User: A lone glycine sits amid the valines and positively charged residues of a β-strand site on my target, an exported protein from Bordetella.

The target sequence: MLRPIATALFAMAALPAQSDPISIKPGQAAVLVSYYELRGCQALAAPRLRLTQTATLGKATVVGSKHTISASGHCGHINAPVAQVIYRADKTGRERISWETRFQTRGRAPETGSADIIVLP

The starting minibinder, 93 residues long: DDDIDEEEFIFATELMKEVVKELRKELGKHGIPAGAAGEAEYEPYDKNSKEFIFILRFLNKKGEEKSVQVVINKNSKFSKVFKDTLSIILELQ

How do they meet?

Advisor: All structures and outcomes here come from prediction, with no affinity measured. The binder's third strand pairs with the target's backbone at Val62 and that glycine, Gly64. Its second helix lies against target Lys59, Thr61, Val63 and Arg88, and its first two strands meet target Arg50.

User: Compare each binder variant with the baseline, meaning the best design so far. Would isoleucine 88 to leucine, with glutamate 91 to glutamine, be a gain or a loss?

Advisor: A large predicted loss. In the baseline helix, Ile88 rests on target Thr61 and Glu91 forms a salt bridge with target Arg88. The variant cannot be placed reliably, and this pair alone cannot show which swap is responsible.

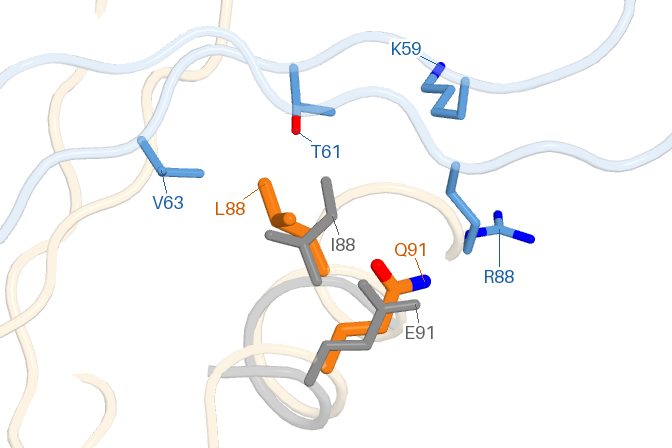
Isoleucine 88 to leucine and glutamate 91 to glutamine, with old side chains gray, new ones orange, and target residues, including Thr61 and Arg88, blue. Each close-up shows one of several predicted models, with close polar atoms joined by dashes; the text follows the consensus of the predictions, so the two can differ.

User: Is isoleucine 88 to arginine predicted to be an improvement?

Advisor: No, a big step backward, with no dependable binding geometry. A long, charged side chain probably suits the spot on target Thr61 poorly, especially with the target's positive Lys59 nearby.

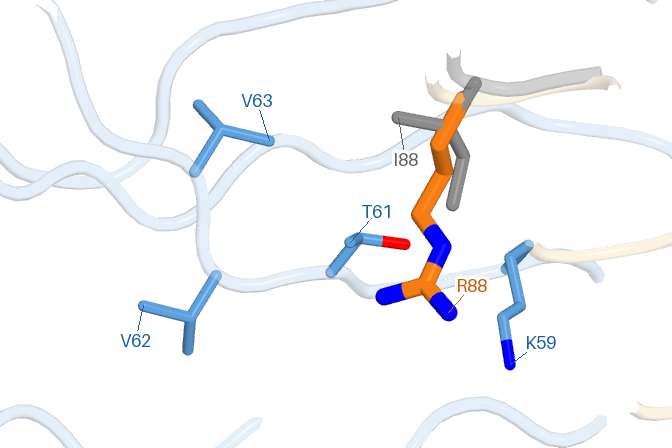
Isoleucine 88 to arginine, overlaid on the baseline pose near target Lys59 and Thr61.

User: Does serine 67 to asparagine help or hurt?

Advisor: Neither, by prediction. This third-strand position keeps its hydrogen bonds to the backbone of target Gly64. Asparagine adds some packing there without evident benefit, so serine stays.

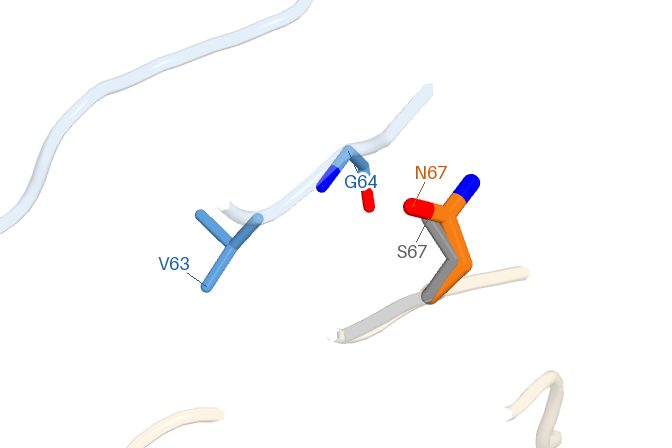
Serine 67 to asparagine, beside target Val63 and Gly64.

User: With glutamate 7 to lysine, is binding tighter or looser?

Advisor: Neither; it is expected to bind about as well. This first-helix position has no lasting target contact with either charge, which probably explains the indifference.

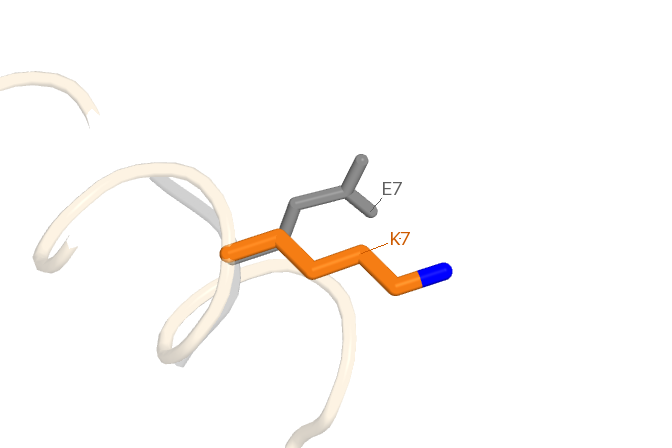
Glutamate 7 to lysine, with no target residue near enough to draw.

User: Does serine 67 to glutamine compromise recognition of the target?

Advisor: Yes, predicted recognition suffers badly. Serine hydrogen-bonds to target Gly64, whereas this variant finds no trustworthy placement. The longer side chain may be hard to accommodate in this particular baseline, but the contacts do not establish a cause.

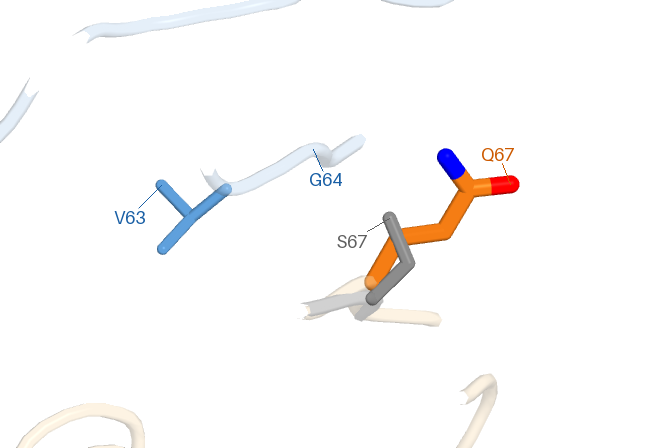
Serine 67 to glutamine, next to target Val63 and Gly64.

User: Would isoleucine 88 to leucine alone be a gain or a loss?

Advisor: A predicted loss. Leucine still touches target Thr61 and also reaches Val63, so extra contact need not mean a better fit. Isoleucine's branching near the backbone may suit this surface better. The setback is milder than when glutamine replaces binder Glu91 as well, suggesting that swap adds to the damage in the pair.

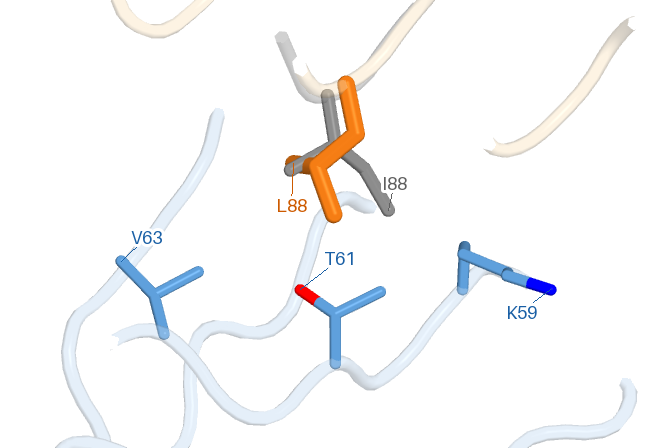
Isoleucine 88 to leucine, with target Lys59, Thr61 and Val63.

User: Is isoleucine 32 to leucine predicted to improve on the baseline?

Advisor: No, the two are roughly equal. The swap is a conservative one in a binder loop, where neither residue steadily touches the target.

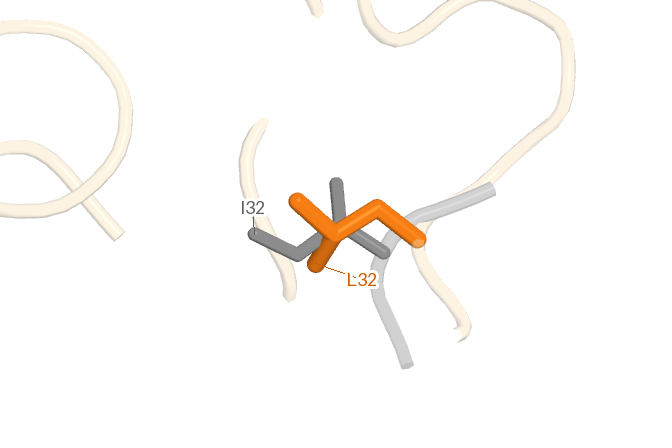
Isoleucine 32 to leucine, with the target too distant to appear.

User: Does aspartate 46 to arginine help or hurt?

Advisor: It hurts predicted binding greatly. Asp46, on the binder's first strand, forms a salt bridge with target Arg50. Arginine holds no stable contact, and the binder shifts position, plausibly because a positive charge now faces an arginine-rich patch.

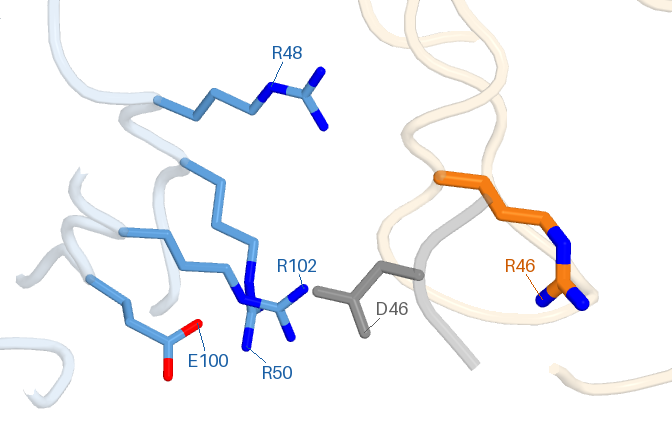
Aspartate 46 to arginine, near target Arg48, Arg50, Glu100 and Arg102.

User: With glutamate 64 to asparagine and glutamine 69 to proline, does the binder hold more tightly or more loosely?

Advisor: Far more loosely, as modelled, with no reliable docking. Both sit on the third strand, where Glu64 has no regular partner but Gln69 hydrogen-bonds to the backbones of target Leu49 and Val62. Proline lacks the amide hydrogen used in strand pairing, making it the likelier culprit, though the swaps are not separated.

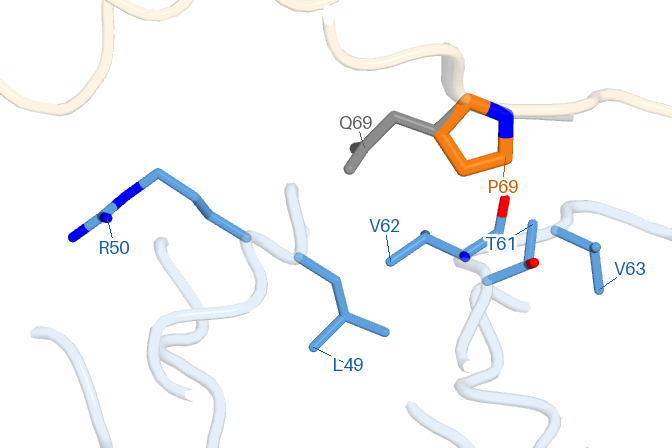
Glutamine 69 to proline, superimposed on the baseline pose by target Leu49 and Val62.

User: Does serine 49 to tryptophan, with glutamate 65 to glycine, compromise recognition?

Advisor: Yes, severely, in the prediction. Binder Ser49, in a loop, only grazes target Arg50, while third-strand Glu65 forms a salt bridge with target Lys66. The variant has no convincing placement. Added bulk, the missing charge or a floppier strand could each contribute.

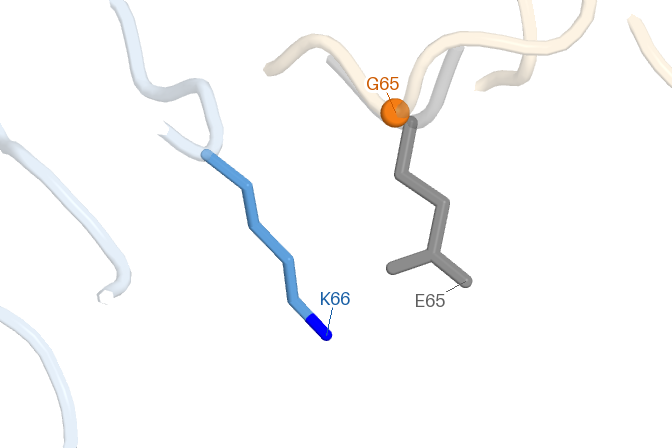
Glutamate 65 to glycine, laid over the baseline pose beside target Lys66.

User: Would leucine 92 to methionine be a gain or a loss?

Advisor: A predicted gain, and Met92 enters the baseline. Both residues lean from the second helix onto target Val63. Flexible, unbranched methionine may settle against it more comfortably, although the unchanged contact does not itself explain the gain.

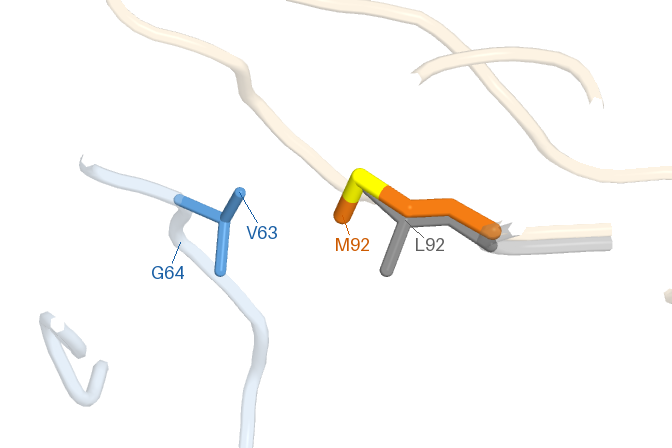
Leucine 92 to methionine, by target Val63 and Gly64.

User: Is proline 44 to glutamate predicted to improve on that baseline?

Advisor: Yes, an improvement, so Glu44 is kept too. Proline, on the first strand, scarcely reaches target Arg48, whereas glutamate forms salt bridges with target Arg48 and Arg102. Matching this positive patch is the likely benefit, and removing proline from a strand may also help.

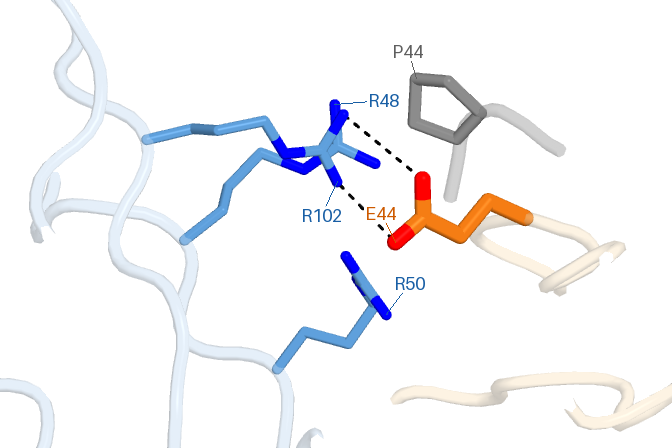
Proline 44 to glutamate, with target Arg48, Arg50 and Arg102.

User: Does serine 67 to aspartate help or hurt?

Advisor: It hurts computed binding. Aspartate keeps the hydrogen bonds to target Gly64 and adds packing, but binder Glu44 loses its salt bridge to target Arg48. Since similarly sized asparagine is tolerated in the starting design, the charge may be what unsettles the interface.

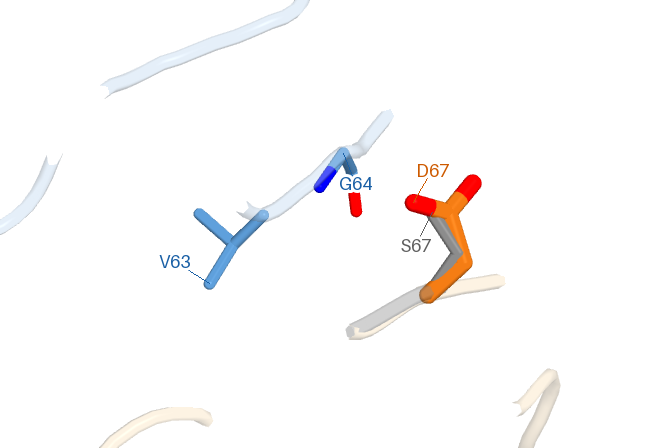
Serine 67 to aspartate, alongside target Val63 and Gly64.

User: Does lysine 66 to asparagine, with serine 67 to glutamine, make binding tighter or looser?

Advisor: Neither; predicted binding is about the same, and the baseline stands. On the third strand, Lys66 rests against target Ser65, which asparagine merely brushes. Gln67 retains backbone pairing with target Gly64, and binder Ile88 gains contact with target Val63 and Ile86. Glutamine's effect thus seems to depend on context, with Asn66, Glu44 or Met92 in the binder possibly making it tolerable.

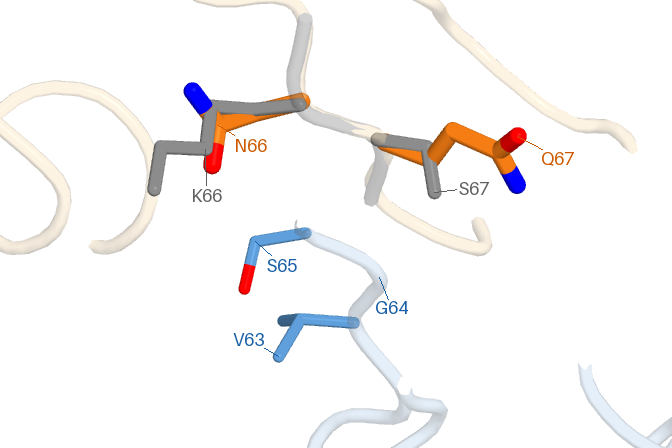
Lysine 66 to asparagine and serine 67 to glutamine, near target Gly64 and Ser65.

User: Does glutamine 69 to serine compromise recognition?

Advisor: Yes, modelled recognition falls sharply. Backbone pairing and packing with target Val62 survive, but the hydrogen bond to the backbone of target Leu49 disappears. Serine is probably too short to span that gap.

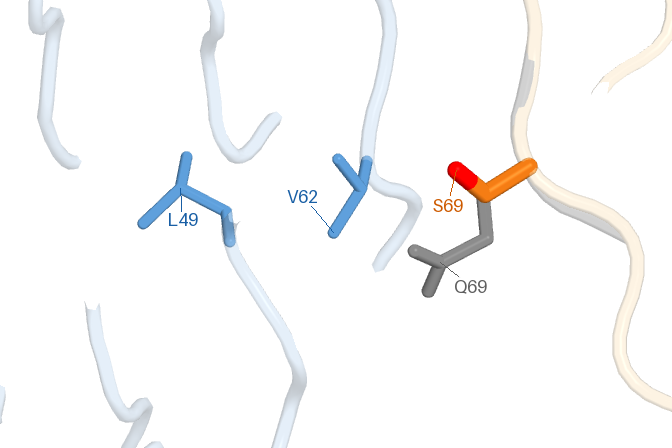
Glutamine 69 to serine, with target Leu49 and Val62.

User: Would alanine 37 to leucine, with glutamate 91 to leucine, be a gain or a loss?

Advisor: A predicted gain, and both carry forward. Loop position 37 has no persistent target contact before or after. Helix position 91 trades its salt bridge with target Arg88 for nonpolar contact with target Ala29, while binder Ser87 picks up a hydrogen bond to that arginine. This rearrangement may explain the gain, but neither swap can be credited alone.

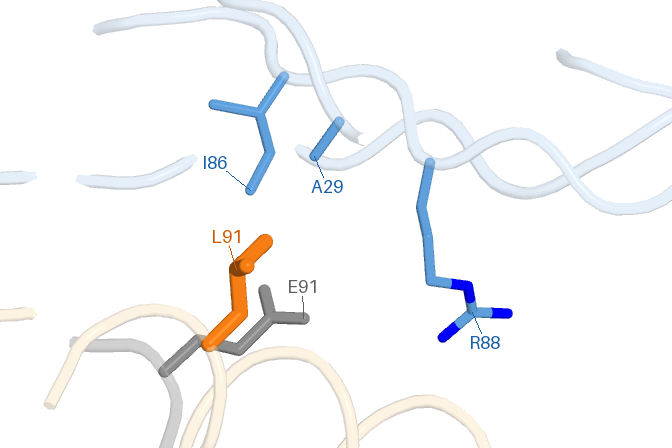
Glutamate 91 to leucine, among target Ala29, Ile86 and Arg88.

User: Is valine 68 to leucine, with serine 87 to glutamate, predicted to be an improvement?

Advisor: No, roughly equal, so neither is kept. On the third strand, leucine settles against target Thr61, which valine only skims. On the helix, glutamate turns the hydrogen bond with target Arg88 into a salt bridge. These contacts look favorable and leave the lack of gain unexplained.

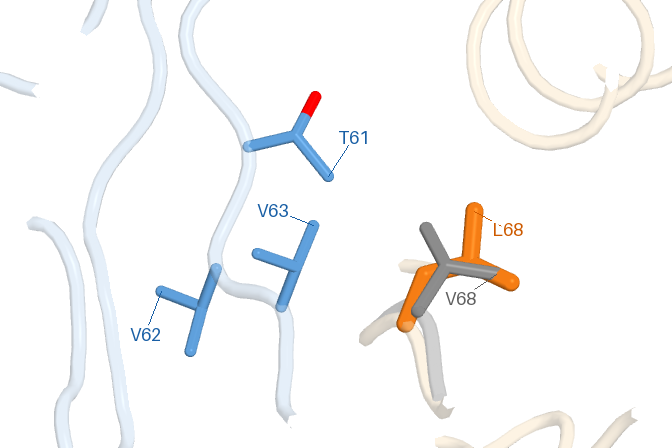
Valine 68 to leucine, beside target Thr61, Val62 and Val63.

User: Does serine 87 to asparagine help or hurt?

Advisor: Neither, as computed. The hydrogen bond to target Arg88 fades to a glancing touch, suggesting that this bond contributes little.

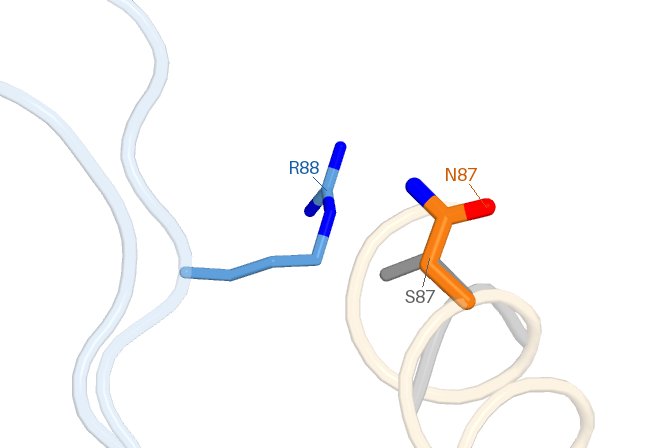
Serine 87 to asparagine, near target Arg88.

User: Which design comes out best overall?

Advisor: The one combining alanine 37 to leucine, proline 44 to glutamate, glutamate 91 to leucine and leucine 92 to methionine. It is predicted to bind far better than the start, and its interface is modelled with confidence.

Its sequence: DDDIDEEEFIFATELMKEVVKELRKELGKHGIPAGALGEAEYEEYDKNSKEFIFILRFLNKKGEEKSVQVVINKNSKFSKVFKDTLSIILLMQ

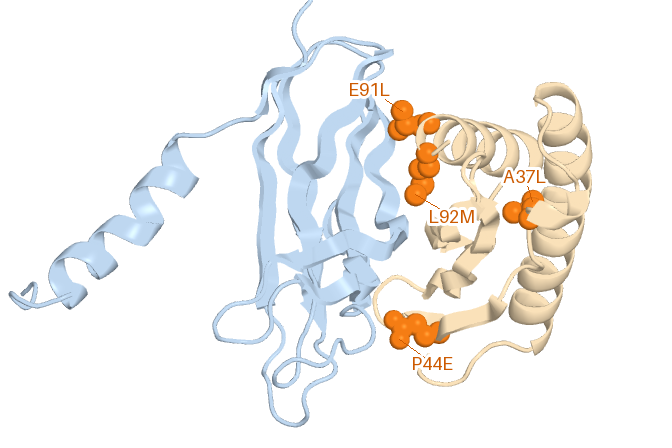
The whole final complex, with the target pale blue, the binder pale orange and side chains that differ from the start as orange spheres.

User: What does this target want from a binder?

Advisor: The predictions favor a strand paired with target Val62 and Gly64, with glutamine at binder position 69 to reach the backbone of target Leu49. Serine or asparagine suits binder position 67, where aspartate is unfavorable and glutamine depends on context.

They also favor acidic side chains at binder positions 44 and 46, facing target Arg48, Arg50 and Arg102. On the binder's helix, the preferred residues are nonpolar: Ile88 on target Thr61, Met92 on target Val63, and Leu91 on target Ala29, the last supported only together with binder Leu37. Binder position 87 accepts several polar side chains.

The predictions argue against arginine at binder position 46 or 88, leucine at 88, and serine or probably proline at 69.